The target was the gamma-butyrobetaine hydroxylase-like N-terminal domain-containing protein from Acidithiobacillales.

Target sequence: MSDPRTQPLEIRPLMISRVMEVDWADGHTSRLTFEHLRVECPCAECKGHTPDQAQIVTGKEHVSVVEVVPVGHYAVQLHFSDGHNTGIFTWEYLRRLDAE

Starting antibody Fv, numbered sequentially along each chain: VH: QVQLVQSGAEVKKPGSSVKVSCKASGGTLLDYAVSWVRQAPGQGLEYLGWIDIYNGKTKYNEKFKGRVTITADKSTSTAYMELSSLRSEDTAVYYCARASLTITFRLSIDYWGQGTMVTVSS VL: DVVMTQSPLSLPVTLGQPASISCRSSQSLLKLFGLSLLYWFQQRPGQSPRRLIYKAANRASGVPDRFSGSGSGTDFTLKISRVEAEDVGVYYCMQSIQEPYTFGQGTKLEIK

Here is the predicted structure of the unmutated complex.
């Protein structure tokens, strides 16, 4: 309990803009593209595909977030239009992706 | 930044219908829901229903069952509310309001249109 | 339906003094993330409503900091720390926990 920078007030997956917006209690709104969320999915499956090899997760520019499932009070599980649904995005991780 | 612009005032006879339009001037409504709320002269606010512009999903206040129809035109990003079988007690200002759809499909209203006066008189 | 009850319904206030408006719901408005789905709107004479507070305590963009919201669950308060002439109007609370969404009766704030 909790840093207002990582306390979500509202989460809006915007299908036309292709971003997920998160309003935080400190007054900031993060806008994270669906592609960015998919490429940076934190699950073990995706991390095994990451960049110390020449390969990076690619071809995801058309992926949408089709479902957002709360996990306790600390995270969301995102379901993507390519069928990928194994990533648990904590509030701290979502805020960090925005700052990056 | 976002302004909602509604169609103009209307005078109607009992038994007729009215259709009010609502469009954003500073962005698109396609990522949002549009709610409809009315206010009879000197009275409080009464919720009518809403539509998700993108997928056409609607919810209605059951008080108005069968008389209110909320629709959208995706290509013009415009919402409509039609109220049929008008009665004198339907005289009110009709507002559209933009709302964010939250992850539980509950609305968070943020911006209101200027209102459309509908007068029903015999 | 969820019943929203405001008090007082009429609130005469001396310019520069604080004002406080209560809103009570017939059931809990708590939802995900520990937030209450309670909103405050202001309607100045002859104007459409505008959002003041969302999720019980969060001031909307462009709303002066003399406005604040508090409360959780069923009991909520809107406060104005120093009433200005432009604050005259009717204040409504609204719940979005359950369809149909419902408003309080309104509190008319006047300068006395």
């Amino acid at each position: 309990m909790s840093d207002p920078r990582t306390q979500p007030l509202e989460i809006r997956p915007l299908m036309i803009s292709r971003v997920m917006e998160v309003d935080w209690a400190d007054g900031h709104t993060s806008r994270l593209t669906f592609e960015h969320l998919r490429v940076e999915c934190p699950c073990a499956e995706c991390k095994g595909h990451t960049p110390d090899q020449a390969q990076i997760v690619t071809g995801k520019e058309h992926v949408s977030v089709v479902e957002v499932v709360p996990v306790g009070h600390y995270a969301v599980q995102l379901h993507f239009s390519d069928g990928h649904n194994t990533g648990i995005f904590t509030w701290e991780y979502l805020r960090r992706l925005d700052a990056e | 930044q976002v302004q909602l612009v509604q169609s103009g005032a209307e005078v109607k006879k009992p038994g007729s219908s009215v259709k009010v339009s609502c469009k954003a001037s500073g962005g698109t409504l396609l990522d949002y829901a549009v709610s409809w709320v009315r206010q009879a002269p000197g009275q409080g606010l009464e919720y009518l229903g809403w539509i998700d512009i993108y997928n056409g999903k609607t919810k209605y206040n059951e008080k108005f069952k069968g008389r209110v129809t909320i629709t959208a035109d995706k290509s013009t990003s415009t919402a409509y509310m039609e109220l049929s079988s008008l009665r004198s007690e339907d005289t009110a200002v009709y507002y559209c309001a933009r709302a964010s759809l939250t992850i539980t499909f509950r609305l968070s209203i943020d911006y209101w249109g200027q209102g459309t006066m509908v007068t029903v008189s015999s | 339906d969820v019943v929203m009850t405001q008090s007082p319904l009429s609130l005469p206030v001396t310019l520069g003094q604080p004002a406080s408006i209560s809103c009570r719901s017939s059931q809990s408005l708590l939802k995900l993330f520990g937030l209450s789905l309670l909103y405050w709107f202001q309607q100045r004479p002859g104007q459409s409503p505008r959002r003041l507070i969302y999720k019980a305590a969060n001031r909307a963009s462009g709303v002066p900091d003399r406005f604040s919201g508090s409360g959780s669950g069923t009991d909520f308060t809107l406060k104005i720390s120093r009433v200005e002439a432009e604050d005259v109007g009717v204040y409504y609370c609204m719940q979005s926990i359950q369809e149909p969404y419902t408003f309080g009766q309104g509190t008319k704030l006047e300068i006395k």

Nothing here was measured: structures and binding effects alike were computed predictions.

## Mutant 1: light L32S and L35Y

In CDR-L1, light Leu32 rested against target Pro70, and light Leu35 against target Leu9. Predictions suggested this mutant bound less tightly than the running best, here the starting design. No reliable pose emerged, but disturbing two hydrophobic contacts was a plausible cause.

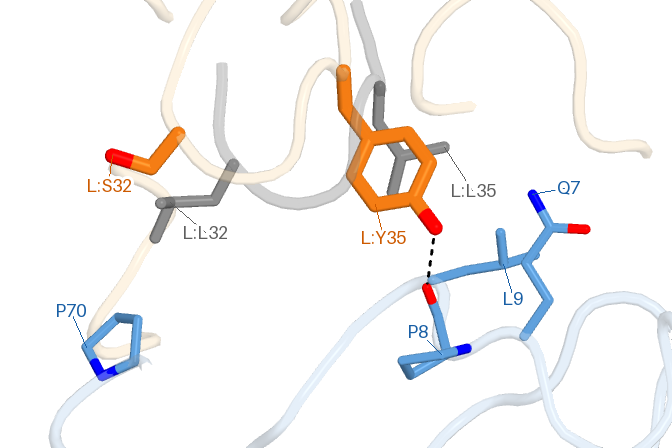
Light L32S and L35Y, with old side chains gray, new ones orange, and target Gln7, Pro8, Leu9 and Pro70 blue. Each close-up shows one of several predicted models, with close polar atoms joined by dashes; the description keeps to bonds found in a majority of the models.

## Mutant 2: heavy D31N, light K55I

Heavy Asp31 touched target Leu14 and Ile16 and hydrogen-bonded to Ser17 and the backbone of Met15 through Ser17. Light Lys55 formed a salt bridge with target Glu10 and a hydrogen bond to the Leu9 backbone. Predicted binding roughly paralleled the running best, which stayed in place. Neither charge seemed indispensable, though the pose was too uncertain to show why.

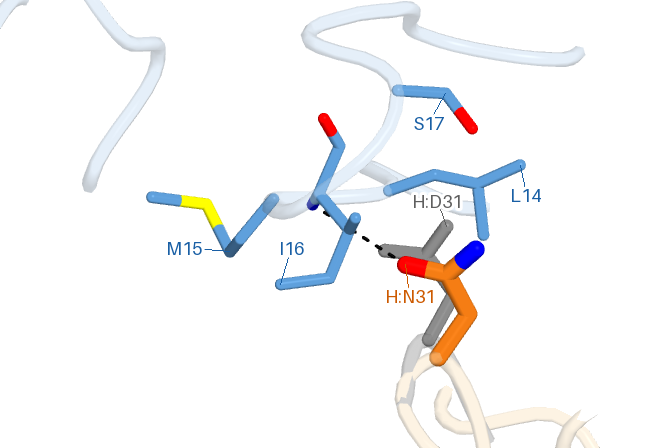
Heavy D31N beside target Leu14, Met15, Ile16 and Ser17.

## Mutant 3: heavy S100P and I103F

In CDR-H3, heavy Ser100 lay against target Arg12, and heavy Ile103 against target Ile11, Val68 and Pro70. The model returned impaired binding, with no dependable pose. Proline may have distorted the loop, or phenylalanine may have crowded the hydrophobic patch.

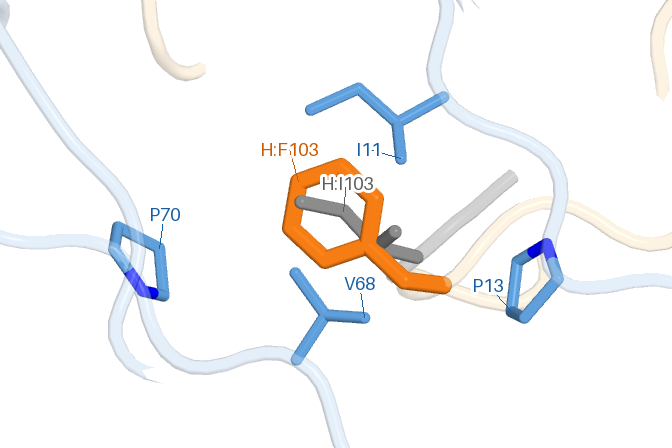
Heavy I103F with target Ile11, Pro13, Val68 and Pro70.

## Mutant 4: light G34T and K55Y

Light Gly34 grazed target His73, while light Lys55 engaged target Leu9 and Glu10. Following these swaps, the binder was predicted to bind more weakly. Its placement was unresolved; threonine could have strained a turn suited to glycine, or tyrosine could have fitted poorly beside the glutamate.

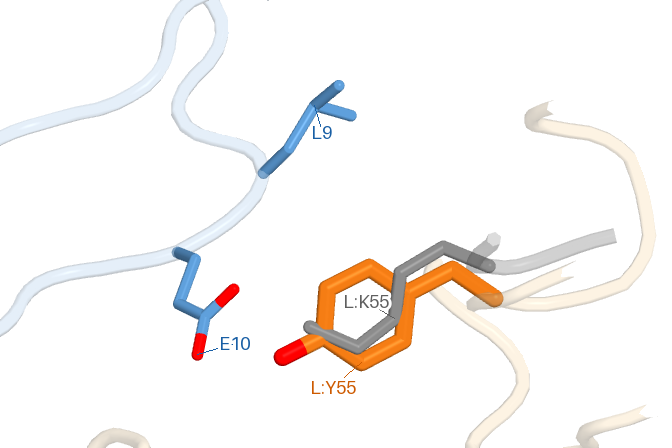
Light K55Y near target Leu9 and Glu10.

## Mutant 5: heavy D31V and T102R

Heavy Asp31 hydrogen-bonded to the target's Met15–Ser17 loop, and heavy Thr102 leaned on target Glu10. The mutant was expected to bind less tightly than the running best. No trustworthy pose was available, but valine's side chain cannot hydrogen-bond, and arginine may have been too long despite its complementary charge.

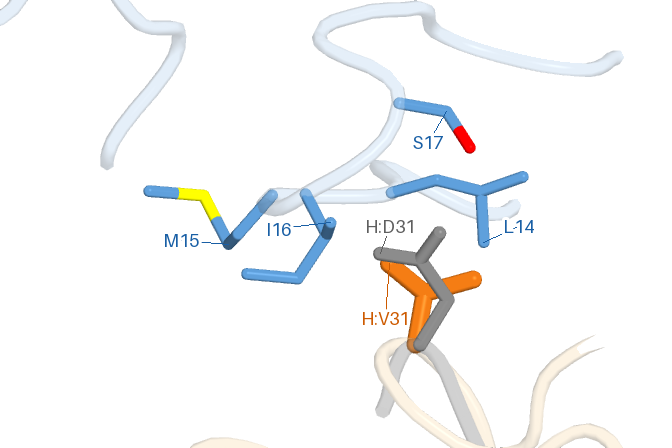
Heavy D31V laid onto the earlier design's pose, with target Leu14 through Ser17.

## Mutant 6: light L35V and Y54H

Light Leu35 contacted target Leu9, and light Tyr54, a framework residue, brushed target Leu9, Glu10 and Asp23. In computed binding, the mutant underperformed the running best. The smaller side chains perhaps covered target Leu9 less well, though the geometry remained uncertain.

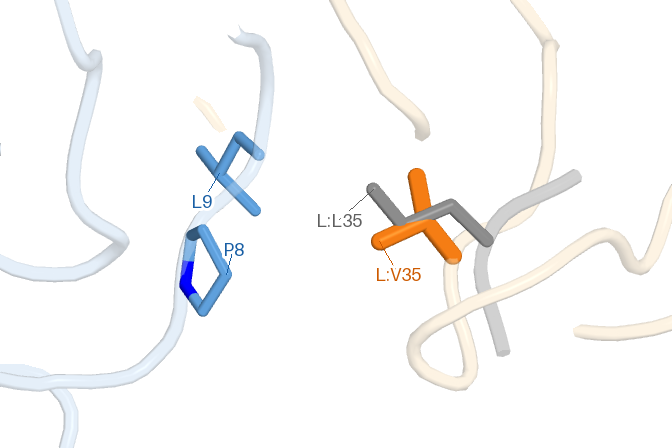
Light L35V beside target Pro8 and Leu9.

## Mutant 7: heavy D31N and S100L

Heavy Asp31 held the target's Met15–Ser17 loop, and heavy Ser100 met target Arg12. The prediction was impaired binding, without a settled pose. Since D31N had been tolerated in mutant 2, suspicion leaned toward leucine, but neither swap was tested alone.

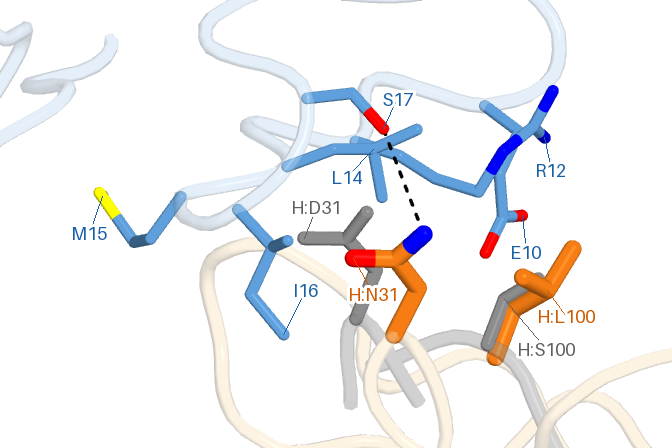
Heavy D31N and S100L with target Glu10, Arg12 and Leu14 through Ser17.

## Mutant 8: heavy Y54I and S100H

Heavy Tyr54 in CDR-H2 covered target Met15 and Ile16, while heavy Ser100 adjoined target Arg12. After the swaps, modelled binding was about as strong as before, and neither was kept. Isoleucine retained only the Ile16 contact, and histidine still met Arg12. Heavy position 100 could apparently accept some larger side chains.

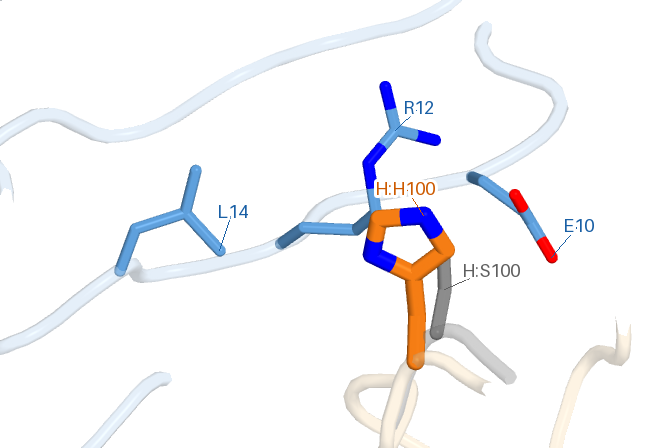
Heavy S100H near target Glu10, Arg12 and Leu14.

## Mutant 9: heavy D31T, light L35W

Heavy Asp31 bonded to the target's Met15–Ser17 loop, and light Leu35 sat on target Leu9. By prediction, this mutant held the target less tightly than the running best. It could not be placed reliably; threonine may have failed to reproduce aspartate's hydrogen bonds, or tryptophan may have been too bulky.

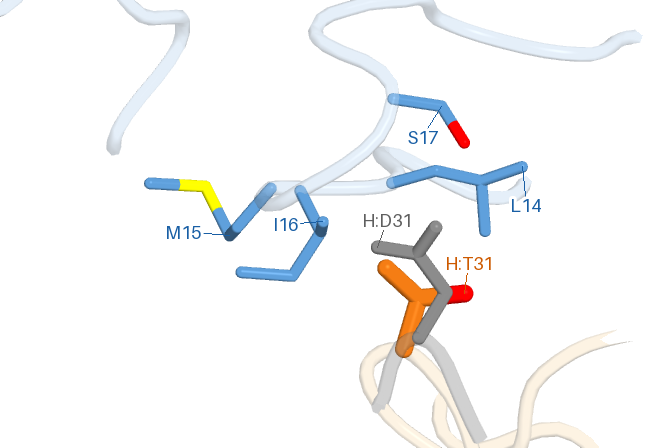
Heavy D31T overlaid on the earlier design's pose, beside target Leu14 through Ser17.

## Mutant 10: heavy L101V, light L37D

Heavy Leu101 only skimmed target Ile11 and Arg12, and light Leu37 had no consistent target contact. Predicted binding outperformed the running best, so both swaps were carried forward.

Valine lightly touched target Arg12 and Pro13, and aspartate found no steady partner on the target. Elsewhere, light Tyr54 gained packing against target Glu10 and a hydrogen bond to Asp23, while light Lys55 traded its Glu10 salt bridge for packing. The benefit may have come indirectly, through repositioned neighbours.

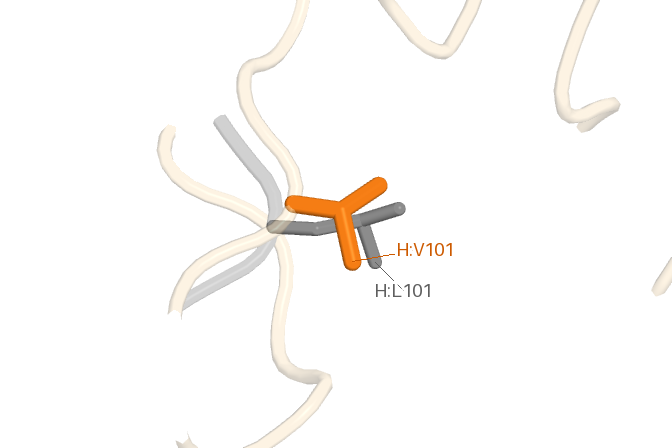
Heavy L101V, with no target residue close enough to draw.

## Mutant 11: light Y54H and N58Y

Light Tyr54 now lay against target Leu9 and Glu10 and hydrogen-bonded to Asp23; light Asn58 also touched Leu9. The model reported essentially unaltered binding, and the running best stood. Histidine kept only glancing contacts, whereas the new tyrosine reached target Leu9 and Ala25. One gain may have offset one loss.

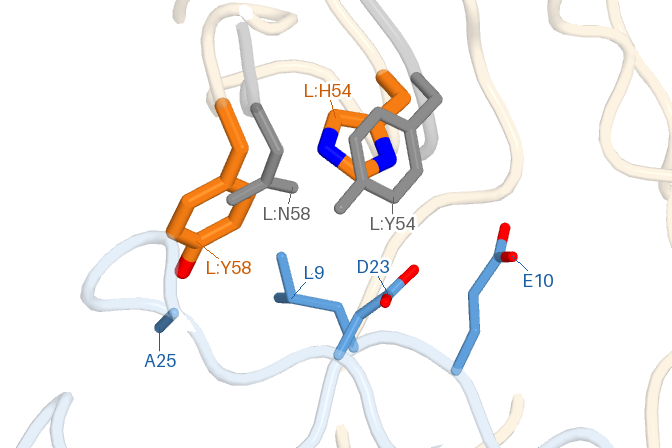
Light Y54H and N58Y with target Leu9, Glu10, Asp23 and Ala25.

## Mutant 12: heavy D31N, light Y54N

Heavy Asp31 hydrogen-bonded to the target's Met15–Ser17 loop, and light Tyr54 spanned target Leu9, Glu10 and Asp23. With these swaps, the binder was predicted to bind far more weakly, and its pose was unclear. Given mutant 2, losing the aromatic ring and its reach seemed the likelier cause, though D31N could have contributed.

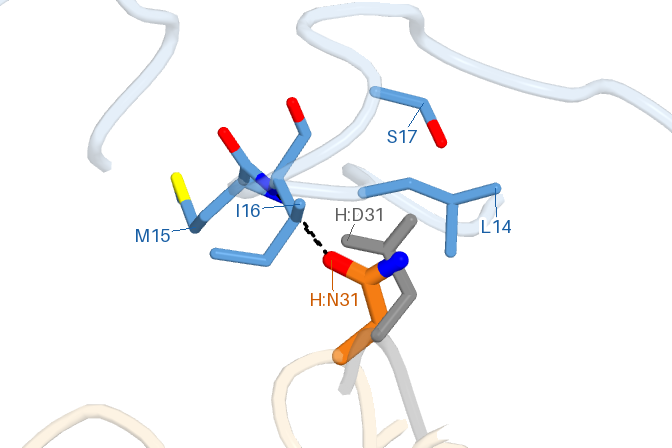
Heavy D31N next to target Leu14 through Ser17.

## Mutant 13: heavy L30T and S100R

Heavy Leu30 contacted target Ile16, and heavy Ser100 contacted target Arg12. The mutant was expected to bind much less tightly than the running best. Repulsion between the arginines or lost hydrophobic contact could have explained this, but no reliable structure supported either.

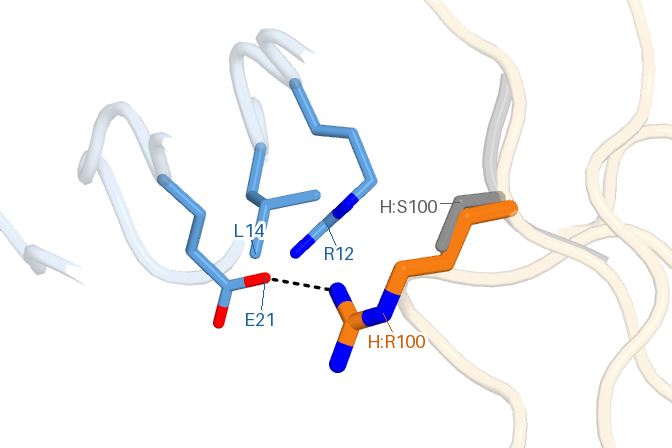
Heavy S100R near target Arg12, Leu14 and Glu21.

## Mutant 14: heavy Y32L and S108H

Heavy Tyr32 grazed target Leu14, and heavy Ser108 hydrogen-bonded to target Glu10. Computed binding fell far short of the running best. The pose was unresolved, but histidine may not have fitted where serine's small hydroxyl met the carboxylate. Losing the tyrosine could also have mattered.

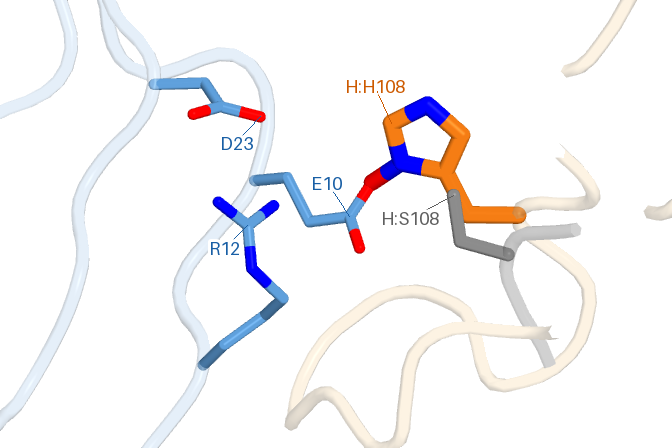
Heavy S108H with target Glu10, Arg12 and Asp23.

## Mutant 15: heavy T102L, light E99D

Heavy Thr102 rested on target Glu10, while light Glu99 in CDR-L3 made no lasting target contact. The model gave greatly improved binding, making this the running best. Leucine reached both target Glu10 and Arg12, plausibly covering the nonpolar stems of their side chains. Aspartate still lacked steady contact, so leucine was the likelier contributor, although it was not isolated.

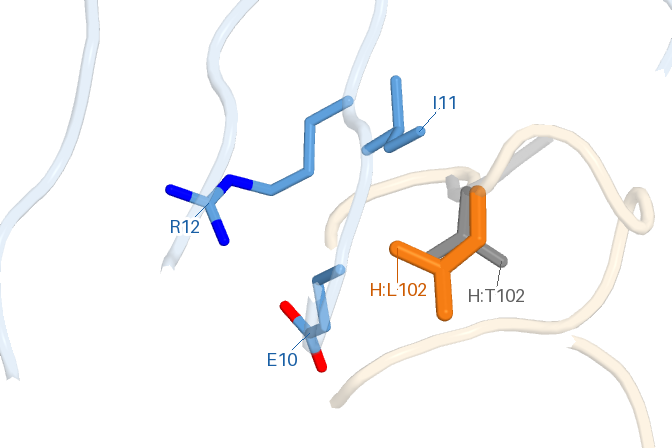
Heavy T102L beside target Glu10, Ile11 and Arg12.

## Mutant 16: heavy I53L and S100G

Heavy Ile53 had no persistent target contact, and heavy Ser100 lay against target Arg12. Following the swaps, the binder was predicted to bind more strongly, and both were kept. Leucine gained no steady contact and glycine only brushed Arg12, but light Tyr39 acquired a hydrogen bond to target Glu10. Glycine may have let CDR-H3 settle differently, though the swaps' effects could not be separated.

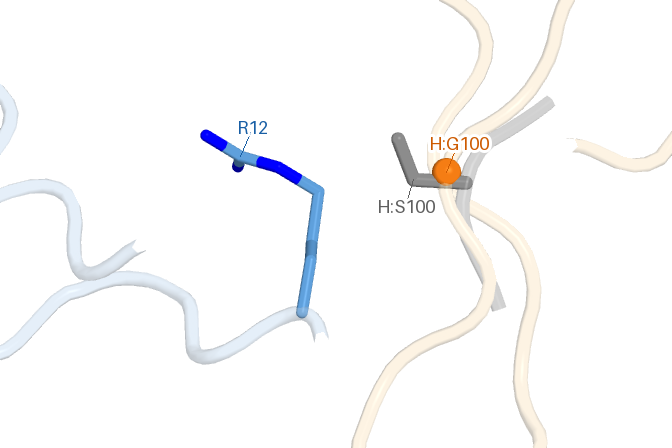
Heavy S100G beside target Arg12.

## What the predictions favored

The overall best was mutant 16, carrying heavy I53L, S100G, L101V and T102L with light L37D and E99D. It was predicted to bind far better than the start, with a confidently modelled interface.

Final sequence: VH: QVQLVQSGAEVKKPGSSVKVSCKASGGTLLDYAVSWVRQAPGQGLEYLGWIDLYNGKTKYNEKFKGRVTITADKSTSTAYMELSSLRSEDTAVYYCARAGVLITFRLSIDYWGQGTMVTVSS VL: DVVMTQSPLSLPVTLGQPASISCRSSQSLLKLFGLSDLYWFQQRPGQSPRRLIYKAANRASGVPDRFSGSGSGTDFTLKISRVEAEDVGVYYCMQSIQDPYTFGQGTKLEIK

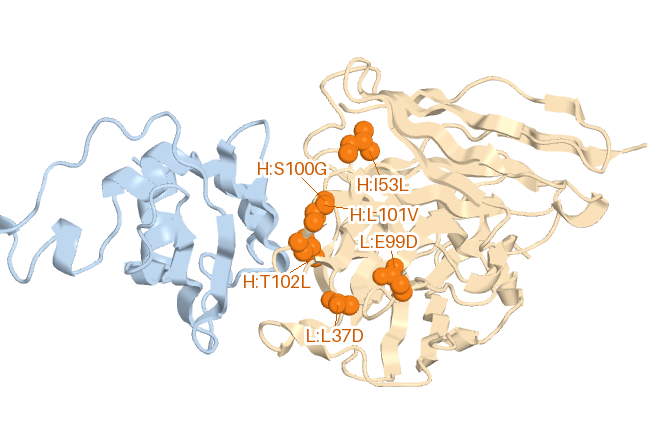
The final complex, with the target pale blue, the binder pale orange and side chains changed from the start as orange spheres.

The predictions favored hydrophobic cover along the target's Leu9–Leu14 strand and its neighbours. Heavy Leu102 lay across target Glu10 and Arg12, and heavy Ile103 met target Ile11, Pro13 and Val68, pairing backbone to backbone with Ile11. Light Leu32 covered target Pro70, light Phe33 met target Pro8, Ile11 and Trp91, and light Leu35 and Asn58 touched target Leu9.

They also favored well-placed polar groups: hydroxyls at heavy Ser108 and light Tyr39 for target Glu10, against which light Lys55 also packed, and light Tyr54 for target Asp23. The target's Met15–Ser17 loop suited a hydrogen-bond acceptor such as heavy Asp31, with hydrophobic cover from heavy position 54.

At heavy 100, glycine featured in the best design and histidine was tolerated, while proline, leucine and arginine appeared only in weaker predicted binders. The predictions also discouraged valine or threonine at heavy 31, arginine at heavy 102, larger residues at heavy 103 or 108, asparagine at light 54, and replacing light Leu35. Because every mutant paired two swaps, these preferences for individual positions remained inferences.